Engineer: The target is a helix-turn-helix domain-containing protein from Cytophagales, possibly just one domain of it. The site is largely helical, mixing hydrophobic and charged side chains.

Analyst: The structures and binding outcomes are all computational predictions, and none has been measured experimentally.

Engineer: The target sequence is: MDFITYATRLEYLIDLARKDKIPSPHILGKKFECSERTVRRMINVLRDKGFVIKYDAKNQKYSCLKS

The starting nanobody binder is: EVQLVESGGGLVQPGGSLTLSCAASGSDGIIGVMAWYRQAPGKKRELVAGIVGDILTRYMDSVKGRFTISRDNAKNSVYLQMNSLRAEDTAVYYCAAIDRRSGRSYIYWGQGTLVTVSS

Backbone model:
Amino acid sequence: MDFITYATRLEYLIDLARKDKIPSPHILGKKFECSERTVRRMINVLRDKGFVIKYDAKNQKYSCLKS
Amino acid sequence: EVQLVESGGGLVQPGGSLTLSCAASGSDGIIGVMAWYRQAPGKKRELVAGIVGDILTRYMDSVKGRFTISRDNAKNSVYLQMNSLRAEDTAVYYCAAIDRRSGRSYIYWGQGTLVTVSS
């Protein structure tokens, strides 16, 4: 994935994380035309940068704590 | 419309240092993604370093540990500190800004600034 595509998707995810609106990996995979594994990797990049993001596997939903 | 003006290029000896600057104008706010690209004669333009927001940086492998990208949001500017310069770093360096506010990514390019690393 080229830098521009990756950076644009990551900026979109950062915006969603700040609003506590990250949808499921399935929805994001469809939107980004990538695998759910790729989506989870991008979420982990945000976690590595200090975002507190929890995943509720039962409801397939992320929740983000305010920073 | 975003306009980008690069500065700081020049002739430097191997092992030397340069700081490139890029000032953005015409944006209604902080540009989320900025980057430096370079193009050497006969080669394709390639990413050197990119910065996403204030938190994520990415570097091509050959410049890791030598180059540092940074930004100053108050000045709407991005910088590339280049240390331990080598002959293979000789290229025209371009500032890029990615604007996604129109619902799609559009890349704005600066005019380029020449960096020559030679004895």

Analyst: Numbering runs sequentially along each chain, without an antibody scheme. Changes are always in the binder, and the residues contacted are always the target's.

Engineer: Binder Arg58 in CDR2 rests on Phe3, and Ser105 in CDR3 hydrogen-bonds to Thr8. What would you expect from arginine 58 to histidine with serine 105 to threonine?

Analyst: Expect roughly unchanged binding, so the start remains the incumbent, our best design so far. His58 keeps the Phe3 contact, while Thr105 loses the hydrogen bond, which may therefore contribute little.

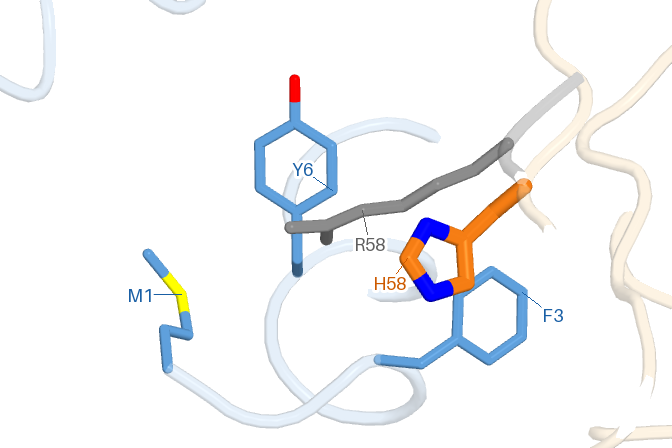
Arginine 58 to histidine near target Phe3 and Tyr6, with the old side chain gray, the new orange and target residues blue. Dashes in these pictures mark polar contacts in a single prediction; the text goes by what most predictions agree on, which may be fewer bonds.

Engineer: Binder Gly50 in CDR2 grazes Phe3; Arg100 in CDR3 contacts Thr8 and Tyr12 and salt-bridges Glu11. Does glycine 50 to isoleucine with arginine 100 to serine reduce the hold?

Analyst: Yes, the predicted hold is reduced. No reliable pose emerges, so contacts cannot explain why.

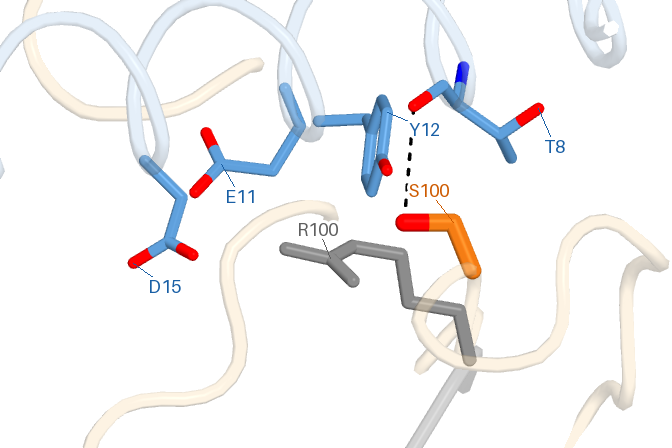
Arginine 100 to serine near target Thr8, Glu11 and Tyr12.

Engineer: Binder Gly32 in CDR1 skims Glu11, and Gly53 in CDR2 has no consistent partner. With glycine 32 to arginine and glycine 53 to leucine, which way would binding move?

Analyst: Upward, by prediction, making this the incumbent. Arg32 salt-bridges Glu11 and Asp15, and Leu53 meets Ile14. Charge pairing, hydrophobic burial or both may outweigh losses elsewhere, including binder Ser105's hydrogen bond.

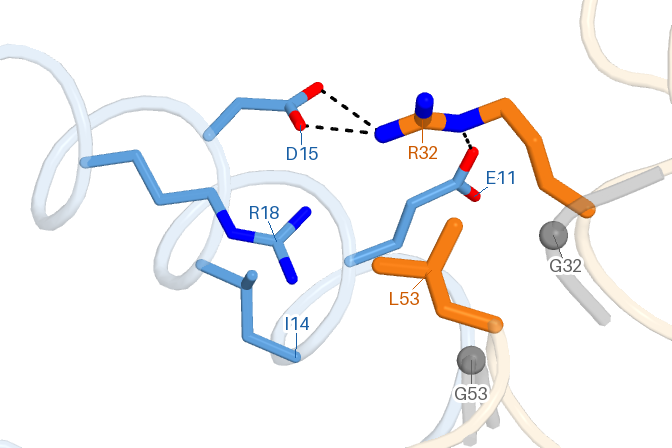
Glycine 32 to arginine and glycine 53 to leucine near target Glu11, Ile14 and Asp15.

Engineer: Binder Arg32 has those bridges, and Leu56 in CDR2 touches Leu10, Ile14 and Lys49. What would you expect from arginine 32 to glycine with leucine 56 to phenylalanine?

Analyst: Expect stronger binding, probably; both changes carry forward. Phe56 keeps those partners and adds Val45 and Leu46, while binder Val33 regains contact with Glu11. The ring plausibly fills this hydrophobic patch better, and the bridges appear dispensable.

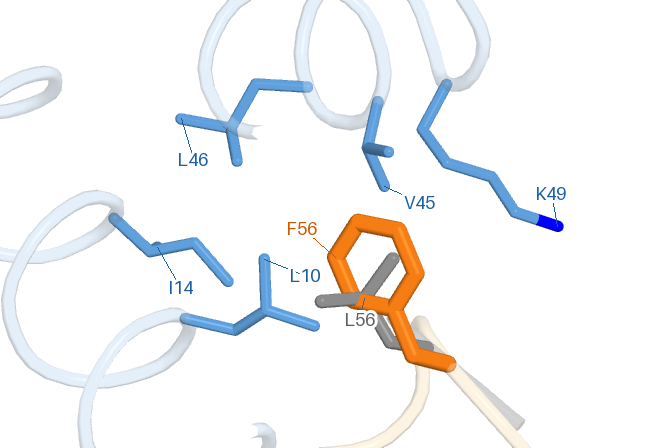
Leucine 56 to phenylalanine near target Leu10, Ile14, Val45 and Leu46.

Engineer: Binder Ile98 in CDR3 lies against Ile4, and Arg100 pairs with Glu11. Does isoleucine 98 to valine with arginine 100 to tyrosine loosen the hold?

Analyst: No, the predicted hold is about the same, and the incumbent stays. Val98 still reaches Ile4, while Tyr100 leans on Thr8. That packing may offset the lost salt bridge.

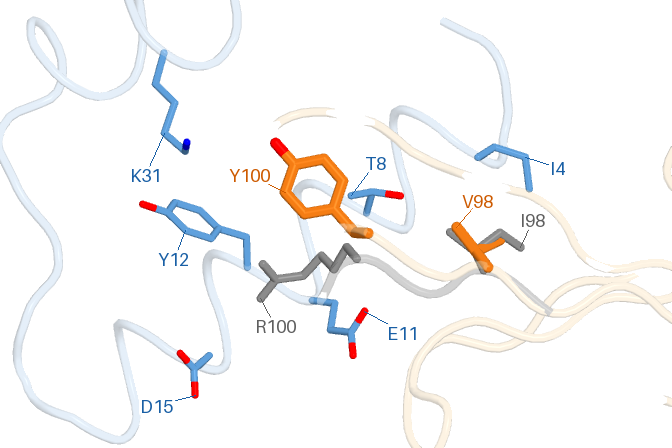
Isoleucine 98 to valine and arginine 100 to tyrosine near target Ile4, Thr8 and Glu11.

Engineer: Binder Gly32 brushes Glu11, Arg100's salt-bridge partner. If the incumbent acquires glycine 32 to asparagine and arginine 100 to valine, where does binding go?

Analyst: Downward, the predictions say. Asn32 hydrogen-bonds to Glu11 and Val100 touches Thr8 and Glu11, but binder Val33 and Val52 both lose Glu11. A neutral hydrogen bond may not repay the lost packing and charge pairing.

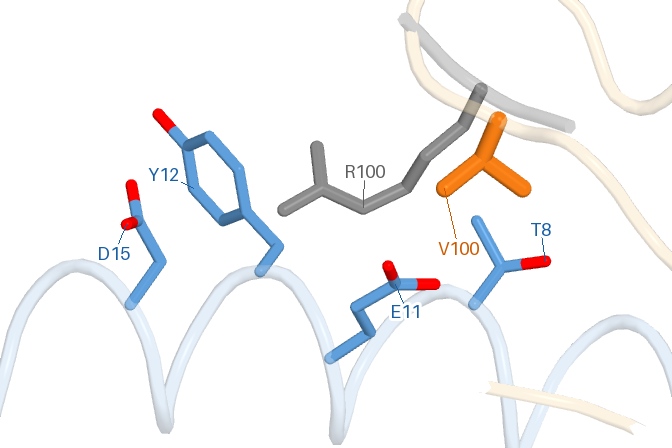
Arginine 100 to valine near target Thr8 and Glu11.

Engineer: Binder Val52 in CDR2 sits against Ala7 and Glu11, which Gly32 skims. What should follow from glycine 32 to glutamate with valine 52 to isoleucine?

Analyst: Expect much weaker binding. Glu32 puts negative charge beside Glu11, and Ile52 contacts Phe3, Tyr6 and Ala7. Repulsion is a likely cause, though the extra bulk could also hurt.

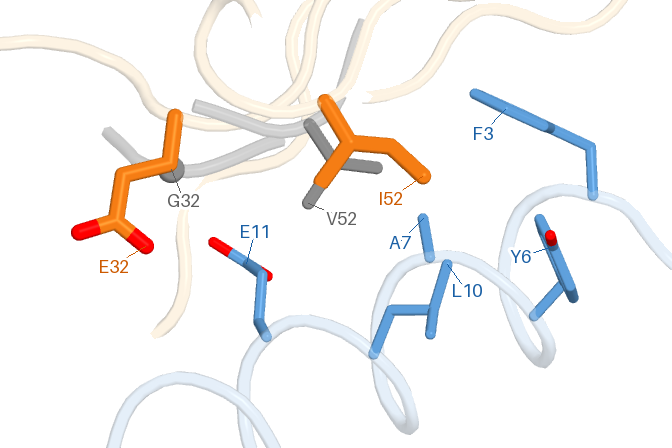
Glycine 32 to glutamate and valine 52 to isoleucine near target Phe3, Ala7 and Glu11.

Engineer: Binder Ala35 in CDR1 just reaches Phe3, and Arg100 bridges to Glu11. Does alanine 35 to glutamate with arginine 100 to glutamate reduce the hold?

Analyst: Yes, the predicted hold falls sharply. There is no dependable pose, so burying charge near Phe3 and repelling Glu11 are only possible explanations.

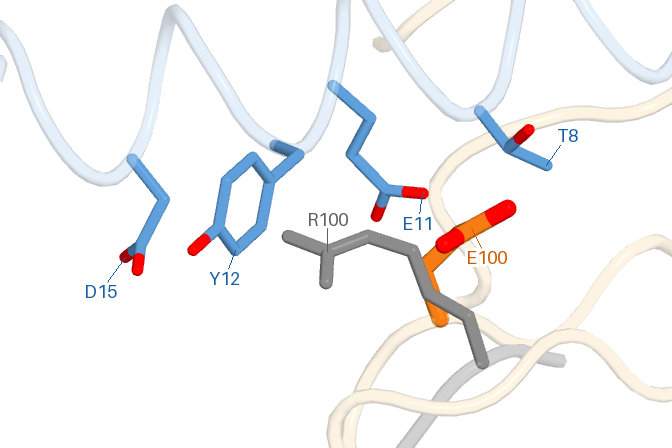
Arginine 100 to glutamate, laid onto the earlier design's pose, near target Glu11 and Asp15.

Engineer: Binder Ile55 in CDR2 touches Ile14, Lys49 and Phe51, beside Phe56 on its hydrophobic patch. Which way would isoleucine 55 to arginine with phenylalanine 56 to leucine move binding?

Analyst: Far downward, as modelled. Arg55 hydrogen-bonds to the Lys49 backbone, and Leu56 retains only Lys49. Stripping hydrophobic packing from both neighbours probably explains the drop.

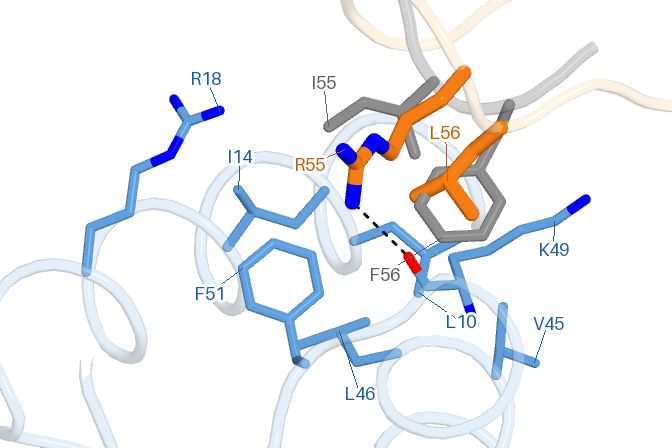
Isoleucine 55 to arginine and phenylalanine 56 to leucine near target Ile14, Lys49 and Phe51.

Engineer: Binder Leu53 and Ile55 both cover Ile14, with Ile55 also on Lys49 and Phe51. What would you expect from leucine 53 to aspartate with isoleucine 55 to aspartate?

Analyst: Expect weaker binding, likely. Asp53 keeps Ile14 and salt-bridges Arg18, but Asp55 makes only a backbone hydrogen bond with Lys49. These polar links seem a poor trade for hydrophobic cover.

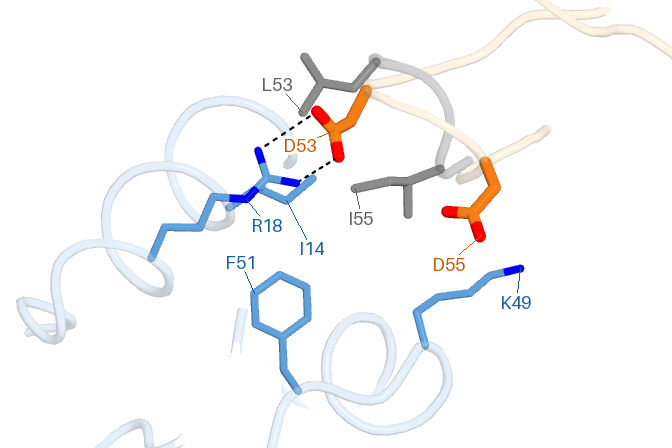
Leucine 53 and isoleucine 55 to aspartate near target Ile14, Arg18 and Lys49.

Engineer: Back at target Glu11, binder Gly32 makes a glancing contact and Arg100 a salt bridge. Does glycine 32 to threonine with arginine 100 to tyrosine weaken the hold?

Analyst: Yes, the computed hold is weaker. Thr32 hydrogen-bonds to Glu11 and Tyr100 meets Thr8, while binder Val33 and Val52 lose Glu11 and Ile55 loses Phe51. Tyr100 is tolerated alongside Val98, so suspicion falls on Thr32 disturbing nearby packing.

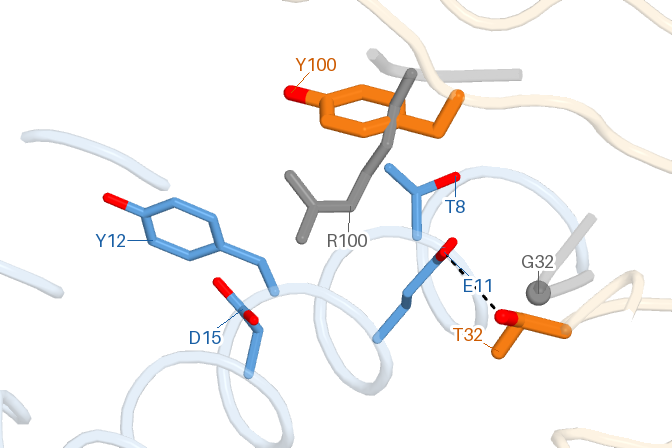
Glycine 32 to threonine and arginine 100 to tyrosine near target Thr8 and Glu11.

Engineer: Binder Phe56 spans Leu10, Ile14, Val45, Leu46 and Lys49, and Ile98 touches Ile4. Where would phenylalanine 56 to leucine with isoleucine 98 to valine take binding?

Analyst: Probably nowhere; the prediction stays flat and the incumbent stands. Leu56 keeps only Leu10, and Val98 keeps Ile4. Binder Asp54 gains a salt bridge to Arg18 and Leu53 reaches Glu11, perhaps compensating. This also suggests that Arg55 matters in the earlier drop with Leu56.

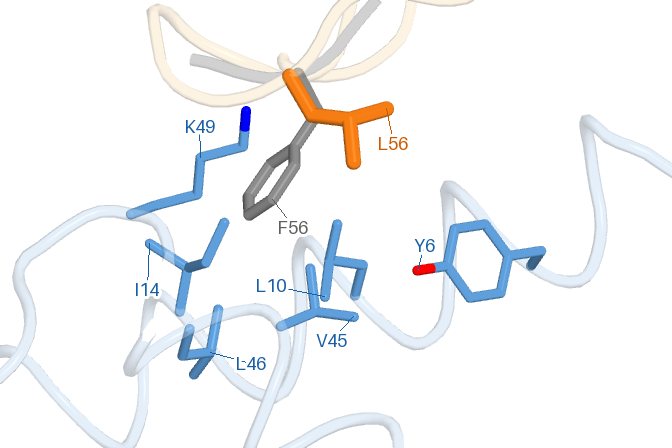
Phenylalanine 56 to leucine near target Leu10, Ile14 and Val45.

Engineer: Binder Ile98 and Ile107, both in CDR3, rest on Ile4. What would you expect from isoleucine 98 to valine with isoleucine 107 to glutamate?

Analyst: Expect stronger binding, probably, and a new incumbent. Val98 only grazes Ile4 and Thr8, Glu107 still lies against Ile4, and binder framework Tyr37 joins it there. Binder Leu53 also gains Glu11. Repacking may help, but Glu107 shows no salt bridge, and the contacts leave the gain partly unexplained.

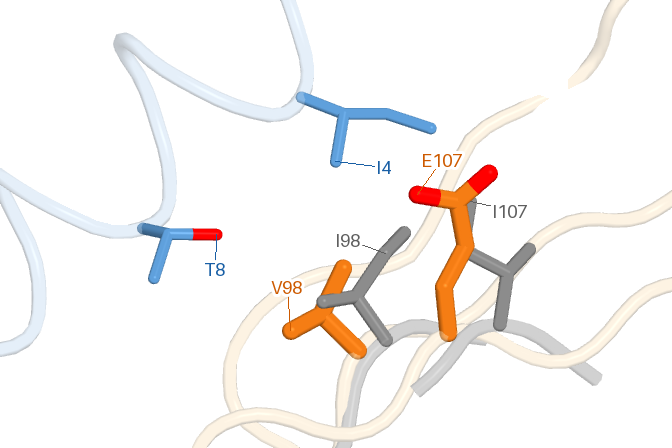
Isoleucine 98 to valine and isoleucine 107 to glutamate near target Ile4 and Thr8.

Engineer: Binder Gly32 and Ser105 lightly touch Glu11 and Thr8, respectively. Does glycine 32 to tyrosine with serine 105 to proline reduce the hold?

Analyst: Yes, the predicted hold drops. Both press more closely on those partners, yet binder Tyr37 loses Ile4, and Val52 and Leu53 lose Glu11. The ring's bulk or proline's rigidity may shift the fit.

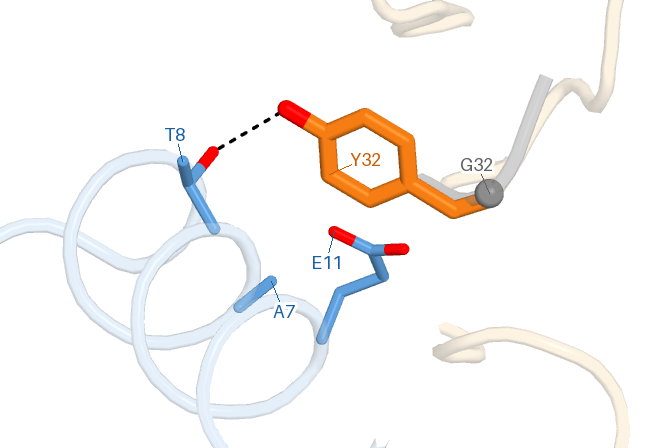
Glycine 32 to tyrosine near target Ala7, Thr8 and Glu11.

Engineer: Binder Ile55 and Phe56 share Ile14 and Lys49 within the hydrophobic patch. With isoleucine 55 to tyrosine and phenylalanine 56 to tryptophan, which way would binding move?

Analyst: Downward, by prediction. Tyr55 keeps its partners and adds a hydrogen bond to Arg18, but Trp56 trades Ile14, Leu46 and Lys49 for Phe3 and Tyr6, and binder Arg58 loses Tyr6. The larger rings may not fit the patch together.

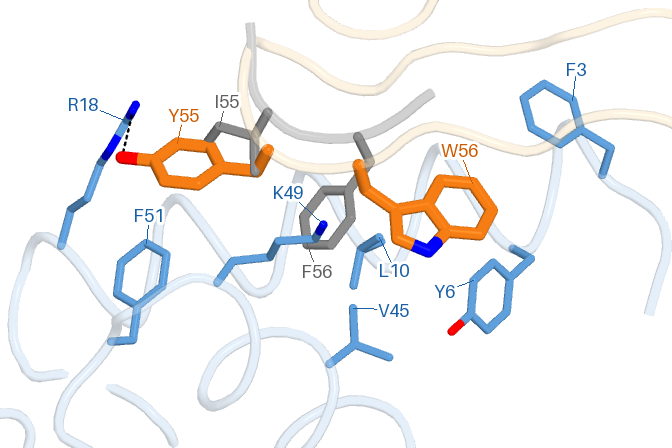
Isoleucine 55 to tyrosine and phenylalanine 56 to tryptophan near target Tyr6, Leu10 and Arg18.

Engineer: Binder Gly32 still skims Glu11, and Val52 contacts Ala7 and Glu11. What should follow from glycine 32 to leucine with valine 52 to leucine?

Analyst: Expect far weaker binding. Leu32 lies on Glu11 and Leu52 moves onto Leu10 and Ile14, while binder Leu53 and Ile55 both lose Ile14. The added bulk seems to displace well-seated neighbours.

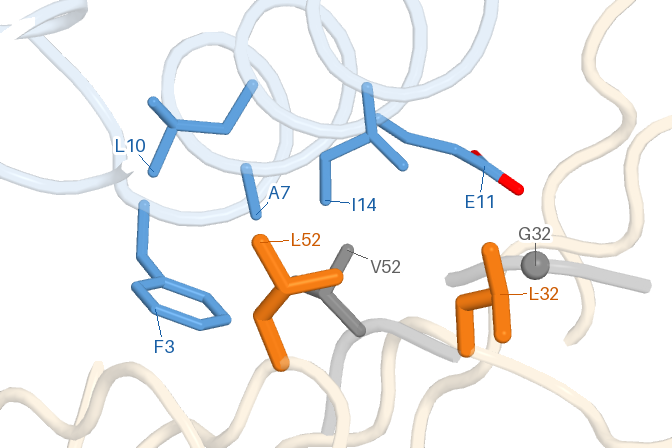
Glycine 32 and valine 52 to leucine near target Leu10, Glu11 and Ile14.

Engineer: Binder Leu53 covers Glu11 and Ile14, and Ser105 brushes Thr8. Does leucine 53 to glycine with serine 105 to proline loosen the hold?

Analyst: Yes, the modelled hold is greatly reduced. Gly53 offers only a backbone hydrogen bond to Glu11, Pro105 meets Ile4, and contacts with Phe3, Tyr6 and Tyr12 are lost elsewhere. Removing leucine's packing is a plausible cause, though proline may share the blame.

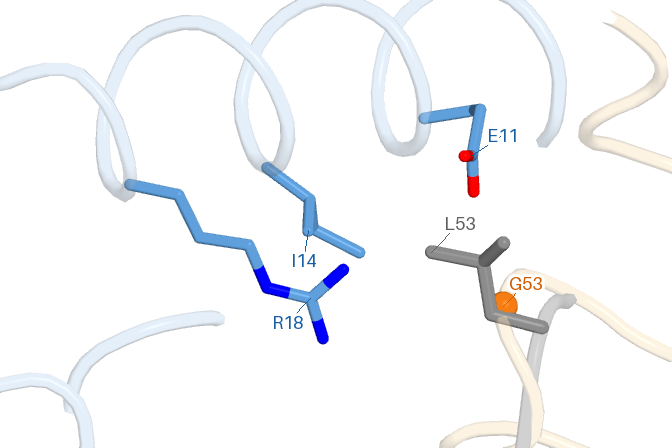
Leucine 53 to glycine near target Glu11, Ile14 and Arg18.

Engineer: Which design ranks highest across the trials?

Analyst: The one carrying glycine 53 to leucine, leucine 56 to phenylalanine, isoleucine 98 to valine and isoleucine 107 to glutamate. It is predicted to bind far better than the start, with moderate confidence in its interface.

Final sequence: EVQLVESGGGLVQPGGSLTLSCAASGSDGIIGVMAWYRQAPGKKRELVAGIVLDIFTRYMDSVKGRFTISRDNAKNSVYLQMNSLRAEDTAVYYCAAVDRRSGRSYEYWGQGTLVTVSS

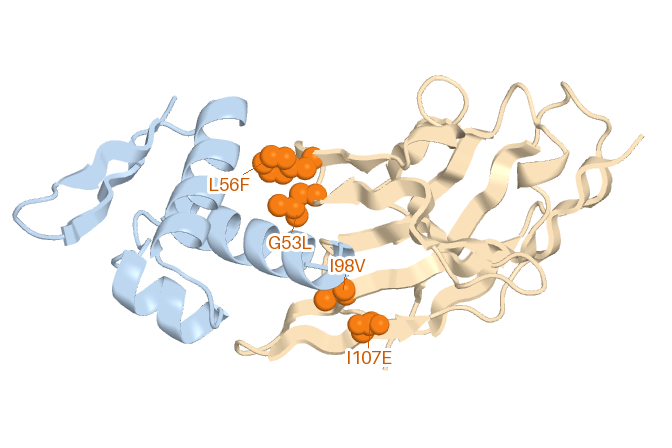
The whole final complex, target pale blue and binder pale orange, with side chains that differ from the start as orange spheres.

Engineer: So what does this target want from a binder?

Analyst: The predictions favor a hydrophobic CDR2 with well-matched sizes: compact Val52 against Ala7 and Glu11, Leu53 and Ile55 around Ile14, and Phe56 reaching Leu10, Val45 and Leu46, though leucine there is tolerated alongside Val98. Binder Ala35, Leu47 and Arg58 cover Phe3, while Tyr37, Glu107 and Trp109 surround Ile4, with Glu107 favored in combination with Val98. Binder Arg100 suits the area around Glu11, although its salt bridge appears optional.

They favor glycine at binder position 32, where arginine is the only replacement seen in an improved variant. They disfavor acidic residues facing Glu11, extra bulk at 52, charge at 55, larger rings at 55 and 56 together, and proline at 105. Since every trial pairs two changes, each single-position preference remains an inference.